Mutating a minibinder against the methyltransferase RsmG

The starting design was a 93-residue minibinder modelled against RsmG, a bacterial 16S rRNA methyltransferase. It sat with its third strand alongside a strand of the target, its first helix on one side of that pairing and its other strands on the other. Every structure and binding outcome here was computed, and none was measured.

Target sequence: MTPQQFYEALKEFGIELTEEQKWQLHRYFELLVEWNEKMNLTGITEVNEVYLKHFYDSLLAFLMFKDINKCESLCDVGSGAGFPALPVKIVYPHLKMDLVDSLGKRVNFLNHVIAETKLQNIKAYHSRAEEYADKHRESFDIVTARAVAR

Starting design: KKKKKEEEEEEEEELEEIVKLLLRLKKKGGVRLYLIFTWYNADEEEEVEVIVFKAKGGKDDVKKKVKKVVKKHKKKAKKNKLKANVYFIFIND

Predicted complex (target, then binder):
């Protein structure tokens, strides 16, 4: 899936990305590849694979959800390289987000991406997920986690 | 055979912990669940399956339904020797 094919796919769901959102996705891709040299964030770094396997896959359920505009908050647990949270934030910038990861280097990467892409109302937290949940009980409209099945 | 069963039990326990954690963070109320399974076929084309359901029976009902769906789709991916990703998206309803 090329970046252009990705934009066209979102139009089929009634989403037309702004030039800023397109730039944010591309900048995120560049940062992902750059930091992956140091941190092993992902095994997938080819642009067309990233747009399909990371960006589009992160969005699938949200593209199908009609009432997403009524939601205001999201917590992503074990955010890692930022999937699904960062692609969702770029496409649905109205969502206030907390990203939680137990690895400080991953939190540093996430907050660097947030700063570089100028995303607002989003922050990554260095915390164990259970500790974070105990302090933020029943606080979010949307909660997400990613697992790899073998 | 015994080692595979222990791995399945650990995976089910991890799944239950993820569900507990997400329900702890989500606002009170009903839940709409999206489970997204992705894998790659023999031609390296991505295949995607989205399972959507609502849960009314509380956290134990949510856990049972999620475990059933994940187990079924893991069997499908493993049978075809495919790597699958699972996204859990719990939305306050």
């Amino acid at each position: 899936m090329t970046p252009q094919q990705f934009y066209e796919a979102l139009k089929e769901f009634g989403i037309e990305l702004t030039e800023e959102q397109k730039w944010q996705l591309h900048r995120y891709f560049e940062l992902l590849v750059e930091w992956n040299e140091k941190m092993n964030l992902t095994g997938i770094t080819e642009v067309n694979e990233v747009y399909l396997k990371h960006f589009y896959d992160s969005l699938l359920a949200f593209l199908m959800f009609k009432d997403i505009n009524k939601c205001e908050s999201l917590c992503d647990v074990g955010s890692g390289a930022g999937f699904p949270a960062l692609p969702v934030k770029i496409v649905y910038p109205h969502l206030k987000m907390d990203l939680v990861d137990s690895l400080g280097k991953r939190v540093n990467f996430l907050n660097h991406v947030i700063a570089e892409t100028k995303l607002q109302n989003i922050k990554a937290y260095h915390s164990r997920a259970e500790e974070y949940a105990d302090k933020h009980r029943e606080s979010f409209d949307i909660v997400t986690a990613r697992a790899v099945a073998r | 055979k015994k080692k595979k069963k222990e791995e399945e039990e650990e995976e089910e326990e991890e799944l239950e912990e993820i569900v507990k954690l997400l329900l702890r963070l989500k606002k009170k109320g009903g839940v709409r669940l999206y489970l997204i399974f992705t894998w790659y076929n023999a031609d390296e084309e991505e295949e995607v399956e989205v399972i959507v359901f609502k849960a009314k029976g509380g956290k134990d009902d949510v856990k049972k339904k999620v475990k059933k769906v994940v187990k079924k789709h893991k069997k499908k991916a493993k049978k075809n020797k495919l790597k699958a990703n699972v996204y859990f998206i719990f939305i306050n309803d």

Backbone hydrogen bonds joined binder residues 84 to 92 to the target's Asp141 to Ala149. From the binder's first helix, Leu21, Leu22 and Leu25 reached a largely nonpolar patch, while Arg24 faced the target's charged Asp134 and Arg137. Each new design was compared with the current lead, initially this one. Mutations always refer to the binder.

The first design carried Leu25→Gln, at the end of the first helix, and was predicted to bind far less strongly than the current lead. Leucine had nestled among the target's Cys75, Ala133, His136 and Phe140, with its backbone hydrogen-bonded to Glu138, Ser139 and Phe140. Glutamine lost all of this and lay against the target's Arg137 and Val143. A polar amide probably suited the pocket poorly, and the mutation was dropped.

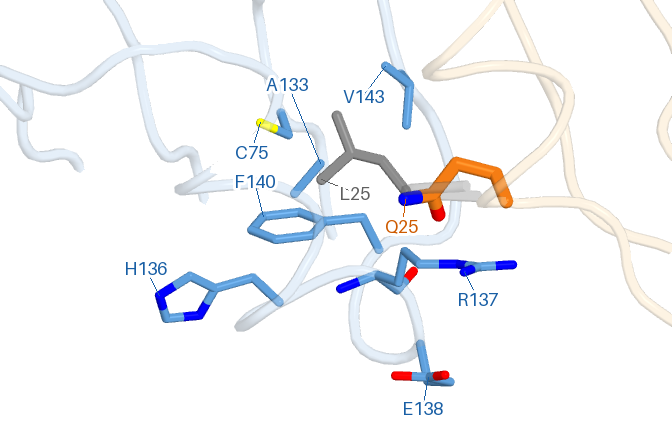
Leu25→Gln near the target's Cys75, Ala133, His136 and Phe140, with the old side chain gray, the new one orange and target residues blue. Throughout, dashed lines are the polar contacts of just the one model drawn; the text follows the consensus of the predictions, so the two can differ.

For Arg24→Glu, one position earlier, expected binding was stronger than the current lead's. Arginine had formed a salt bridge with the target's Asp134 but sat near the positive Arg137. Glutamate reversed the arrangement, pairing with Arg137 while lying near the negative Asp134. Since each had both a partner and a repulsive neighbour, charge alone did not explain the gain. This design became the current lead.

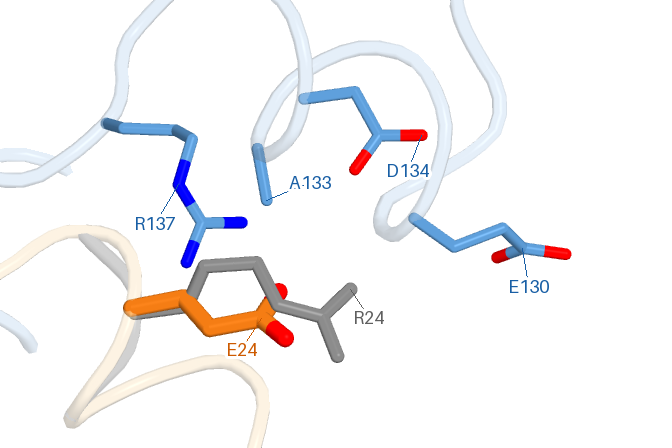
Arg24→Glu with the target's Glu130, Ala133, Asp134 and Arg137.

After Arg32→Thr, in the first strand, the modelled interface was plausibly as stable as before. Arginine had rested against the target's Phe65, whereas the shorter threonine made no lasting contact. That contact apparently contributed little, and the lead was unchanged.

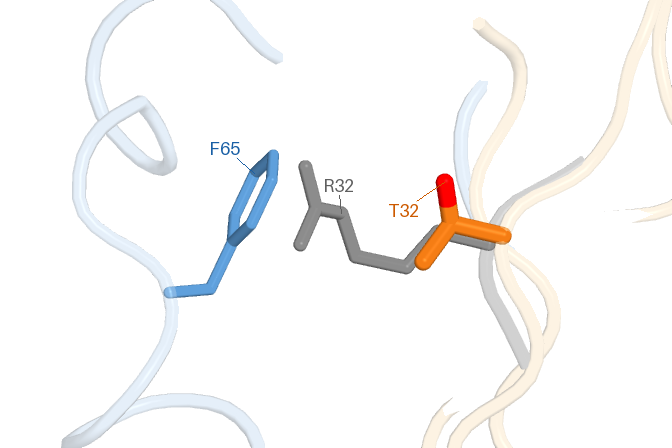
Arg32→Thr beside the target's Phe65.

The Glu24→Lys design seemed, by prediction, to bind less strongly than the current lead. Lysine traded the salt bridge with the target's Arg137 for one with Asp134, touched Ala133 and brought positive charge near Arg137, much as arginine had. The binder's Leu21 also lost the target's Glu130, and Leu22 lost Val77 and Thr144. Those neighbouring losses may have mattered as much as the charge. Glutamate stayed.

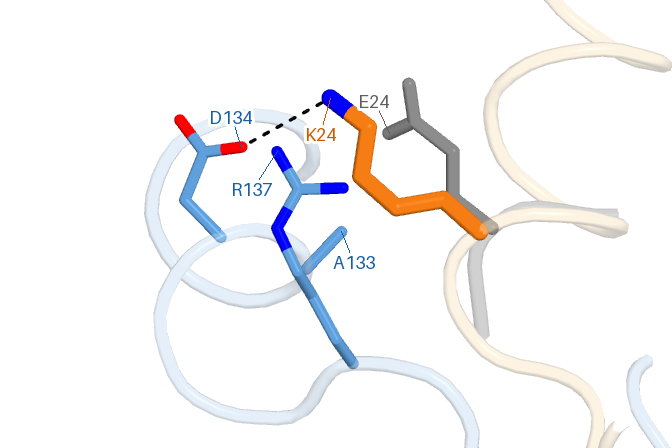
Glu24→Lys with the target's Ala133, Asp134 and Arg137.

With Glu11→Phe and Glu24→Lys in the first helix and Asn85→Glu in the third strand, expected binding was weaker than the current lead's. Glu11 had only grazed the target's Arg150, while phenylalanine lay against Val148 and Ala149. Lys24 bridged to the target's Glu130 and Asp134 but remained near Arg137. Position 85 stayed marginal to the interface with either side chain. The new contacts did not account for the decline, and none of the mutations was kept.

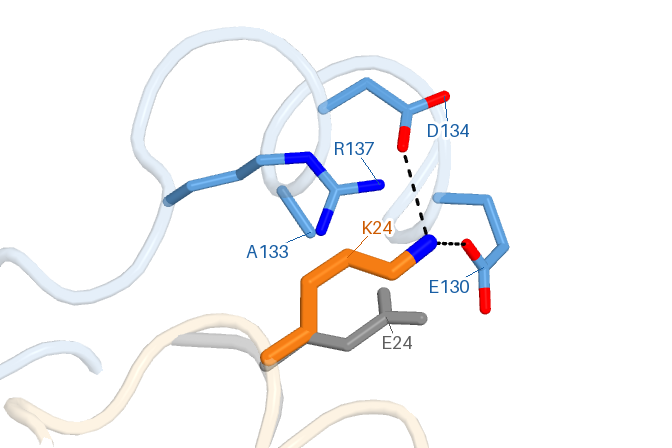
Glu24→Lys with the target's Glu130, Ala133, Asp134 and Arg137.

The computed interface after Ile91→Val, in the third strand, was about as stable as before. Valine, smaller by a carbon, still reached the target's Phe65 and Ile142, although some nonpolar contacts elsewhere slipped, including that of the binder's Ile89 with the target's Ala61. The lead retained isoleucine.

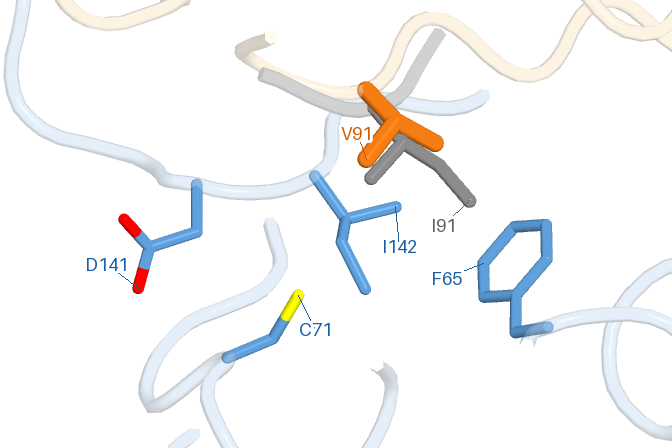
Ile91→Val with the target's Phe65, Cys71, Asp141 and Ile142.

The Glu14→Trp design, altered in the first helix, was predicted to bind far less strongly than the current lead. Glutamate had no consistent contact, and tryptophan reached the target's Ala147. However, the binder shifted: its Leu21 left the target's Ala129 and Glu130, and its Leu22 left Val77. The bulky ring may have pushed the helix out of place, costing more than it added. It was discarded.

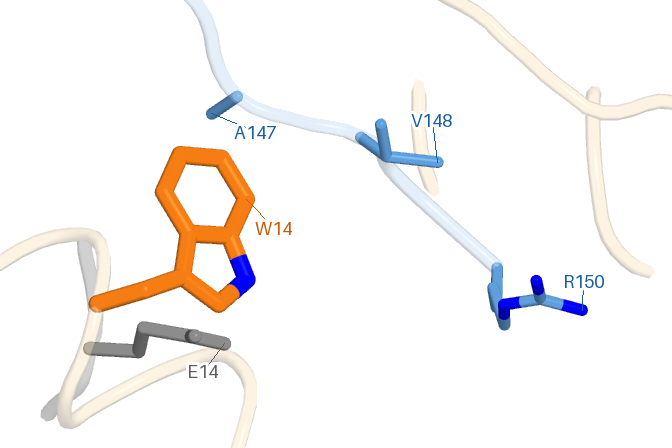
Glu14→Trp near the target's Ala147, Val148 and Arg150.

For Leu25→Gln together with Lys26→Gln in the following loop and Tyr40→Asp in the first strand, expected binding was far weaker than the current lead's. Leu25 had filled its pocket, Lys26 had touched the target's Val143, and Tyr40 had lain against the target's Lys53. The new design could not be placed reliably, so its contacts were unknown. Leu25→Gln was a likely contributor, given its effect alone, but the others could have added to the loss. The lead stood.

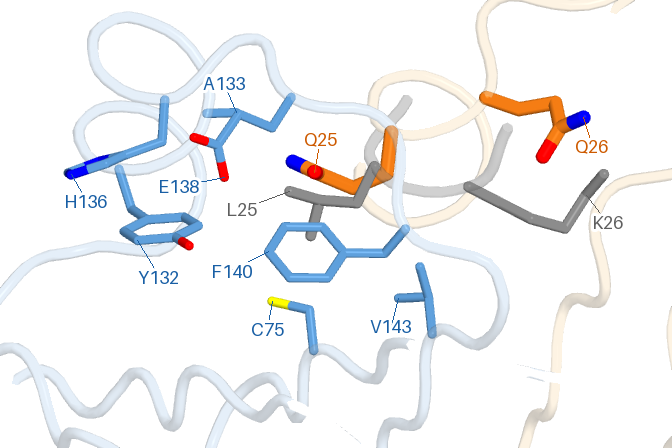
Leu25→Gln and Lys26→Gln with the target's Cys75, Tyr132, Ala133, His136, Phe140 and Val143.

After Glu11→Phe, Tyr34→Phe and Tyr87→Leu, the modelled interface was plausibly more stable. Phe11 again replaced a glancing contact with packing against the target's Val148 and Ala149. In the first strand, Phe34 kept tyrosine's contact with the target's Ala61 and added Phe65. In the third, Leu87 met the target's Pro84 and Arg146 as tyrosine had. Shedding a charge and the hydroxyls may have made these surfaces easier to bury, though no mutation could be credited individually. All three passed into the new lead.

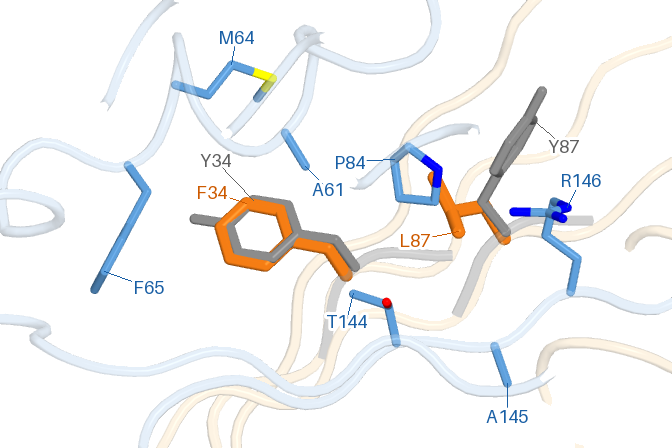
Tyr87→Leu and Tyr34→Phe with the target's Ala61, Phe65, Pro84 and Arg146.

Made on this background, Glu24→Lys was predicted to bind about as strongly as the current lead. The salt bridge again moved from the target's Arg137 to Asp134, while contact with Ala133 and the backbone bond to Glu138 persisted. This time no neighbouring contacts were lost, which may explain why the swap was tolerated. Glutamate remained in the lead.

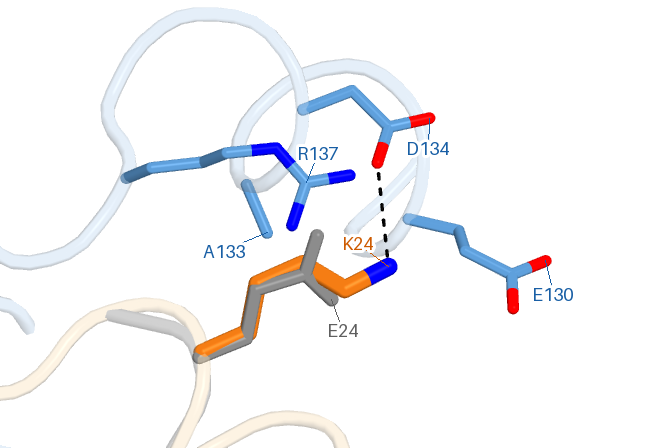
Glu24→Lys among the target's Glu130, Ala133, Asp134 and Arg137.

For Leu22→Gly, in the first helix, expected binding was on par with the current lead's. Leucine had covered the target's Val143, Thr144 and Ala145, while glycine only brushed Val143. Removing a packed side chain usually carries a cost, but the binder's Ile18 now reached the target's Ala145 and its Glu14 reached Ala147, perhaps compensating. Leucine was retained.

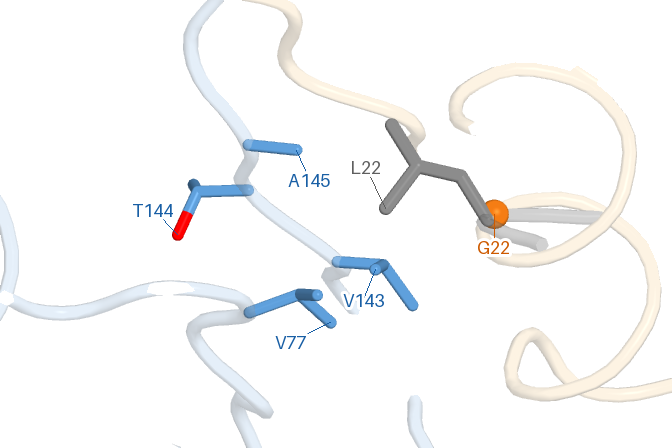
Leu22→Gly with the target's Val77, Val143, Thr144 and Ala145.

After Glu14→Ser and Leu22→Ile in the first helix and Glu46→Asp in the second strand, the interface was predicted to be far less stable. Previously, Glu14 had skimmed the target's Ala147, Leu22 had covered Val143 to Ala145, and Glu46 had sat near the target's like-charged Asp57. No dependable binding arrangement emerged for the new design. Serine and isoleucine favor helices less than the residues they replaced, but the cause could not be established. The lead was unchanged.

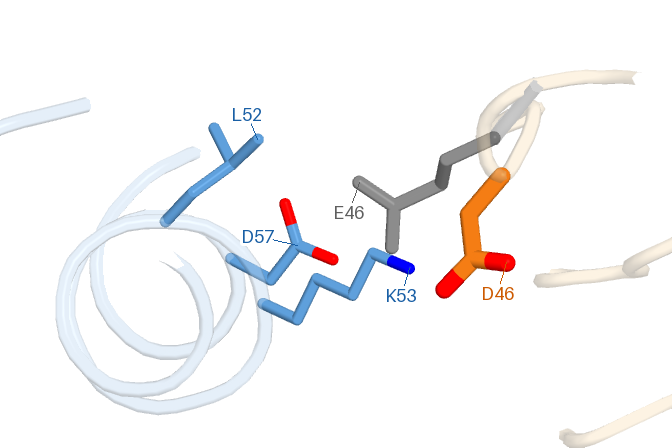
Glu46→Asp near the target's Leu52, Lys53 and Asp57.

The Asn85→Ser design seemed, in the prediction, to bind about as strongly as the current lead. In the third strand, asparagine had made only faint contact with the target's Ala147 and Val148, and serine settled against Val148. Meanwhile, the binder's Tyr40 lost the target's Lys53, and its Lys74 lost a hydrogen bond to the backbone of Arg150. These small changes may have cancelled out, and serine was not adopted.

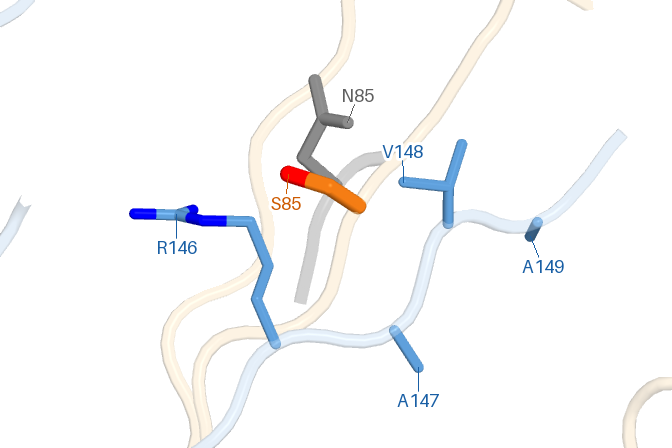
Asn85→Ser alongside the target's Arg146, Ala147, Val148 and Ala149.

With Glu24→Lys, Arg32→Val and Ala84→Leu, expected binding was stronger than the current lead's. Lys24 exchanged the salt bridge with the target's Arg137 for bridges to Glu130 and Asp134. Val32 preserved the contact with the target's Phe65 using a compact nonpolar side chain, and Leu84, in the third strand, kept the backbone bond to the target's Ala149. The binder's Val52 also gained the target's Leu60. Lysine had made the same bridges in a design predicted to be weaker, so they alone could not explain the gain. The whole combination became the current lead.

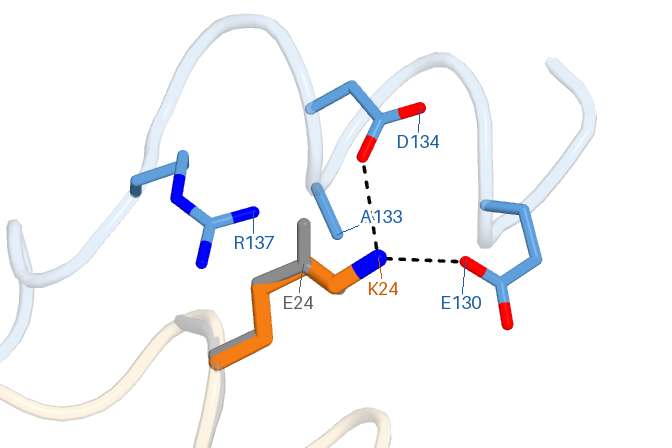
Glu24→Lys with the target's Glu130, Ala133, Asp134 and Arg137.

After Lys83→Ser, Ile89→Val and Asn92→Pro, all in the third strand, the modelled interface was plausibly less stable. Serine removed a positive charge near the target's Arg150, and valine kept the target's Phe62 and Thr144 while adding Ala61. Proline touched the target's Cys71 and Asp141 but lost asparagine's backbone bond to Asp141, consistent with its lack of an amide hydrogen. The binder's Val32 and Phe34 also lost the target's Phe65. Either loss could have contributed, and the mutations were dropped.

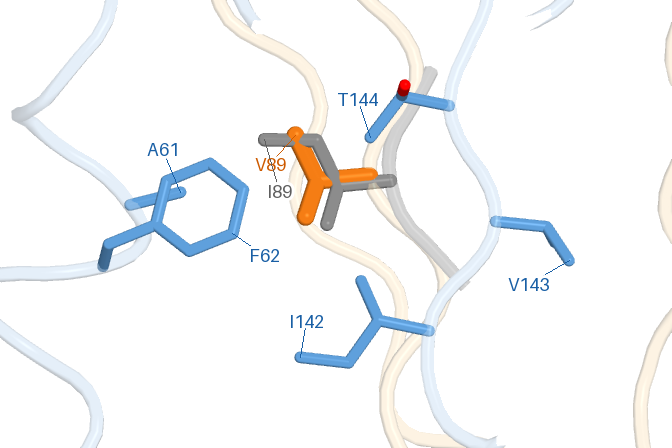
Ile89→Val with the target's Ala61, Phe62, Ile142, Val143 and Thr144.

Repeated on this lead, Ile91→Val was predicted to bind less strongly. Valine again kept the target's Phe65 and Ile142, but the binder's Val32 lost Phe65 and its Glu47 lost the target's Lys53. The smaller side chain may have mattered more with valine also at position 32, although the contacts did not settle this. Isoleucine stayed.

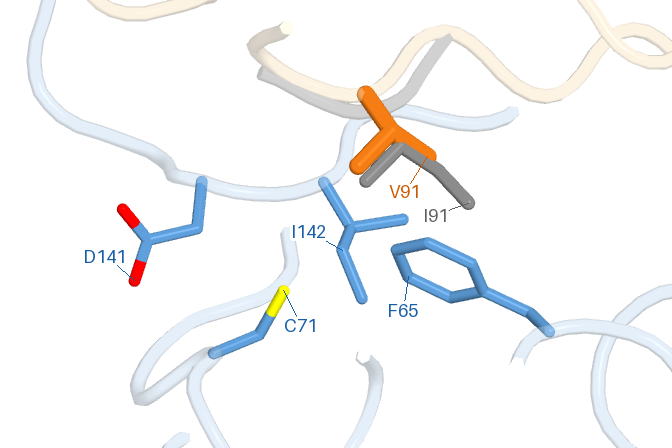
Ile91→Val among the target's Phe65, Cys71, Asp141 and Ile142.

The best design overall thus carried Glu11→Phe, Arg24→Lys, Arg32→Val, Tyr34→Phe, Ala84→Leu and Tyr87→Leu relative to the start. It was predicted to bind far more strongly than the starting design, with a confidently modelled interface.

Final design: KKKKKEEEEEFEEELEEIVKLLLKLKKKGGVVLFLIFTWYNADEEEEVEVIVFKAKGGKDDVKKKVKKVVKKHKKKAKKNKLKLNVLFIFIND

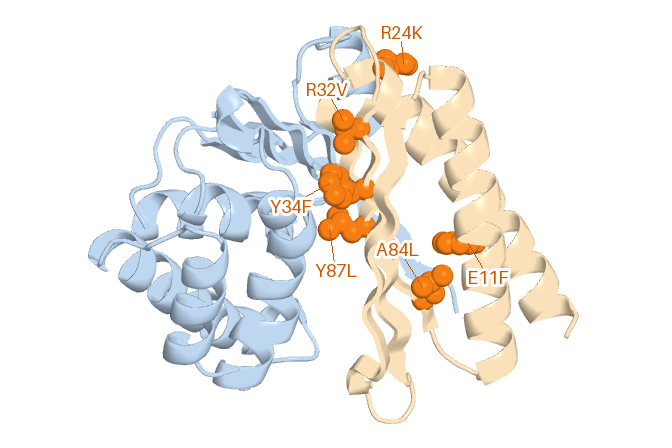
The final complex, with the target pale blue, the binder pale orange and side chains that differ from the start shown as orange spheres.

For this target, the predictions favored an unbroken strand pairing, with binder positions 84, 86, 88, 90 and 92 hydrogen-bonded to the target's backbone from Ala149 to Asp141. They also favored leucine at position 25, in the pocket lined by the target's Cys75, Tyr132, Ala133, His136 and Phe140. Nonpolar side chains surrounded these anchors: the binder's Val32, Phe34 and Ile91 met the target's Phe65, Ile89 met Phe62, Leu87 met Pro84, and Phe11 met Ala149. Of these, the new residues were favored only as parts of combinations. Position 24 accommodated either charge, depending on the rest of the binder, while positions 22 and 85 tolerated smaller residues without benefit.

The predictions argued against polar glutamine at position 25 and bulky tryptophan at position 14 and, more tentatively, against proline at 92 or a shorter side chain at 91. Throughout, they favored keeping the helix and strand seated together over gaining any single new contact.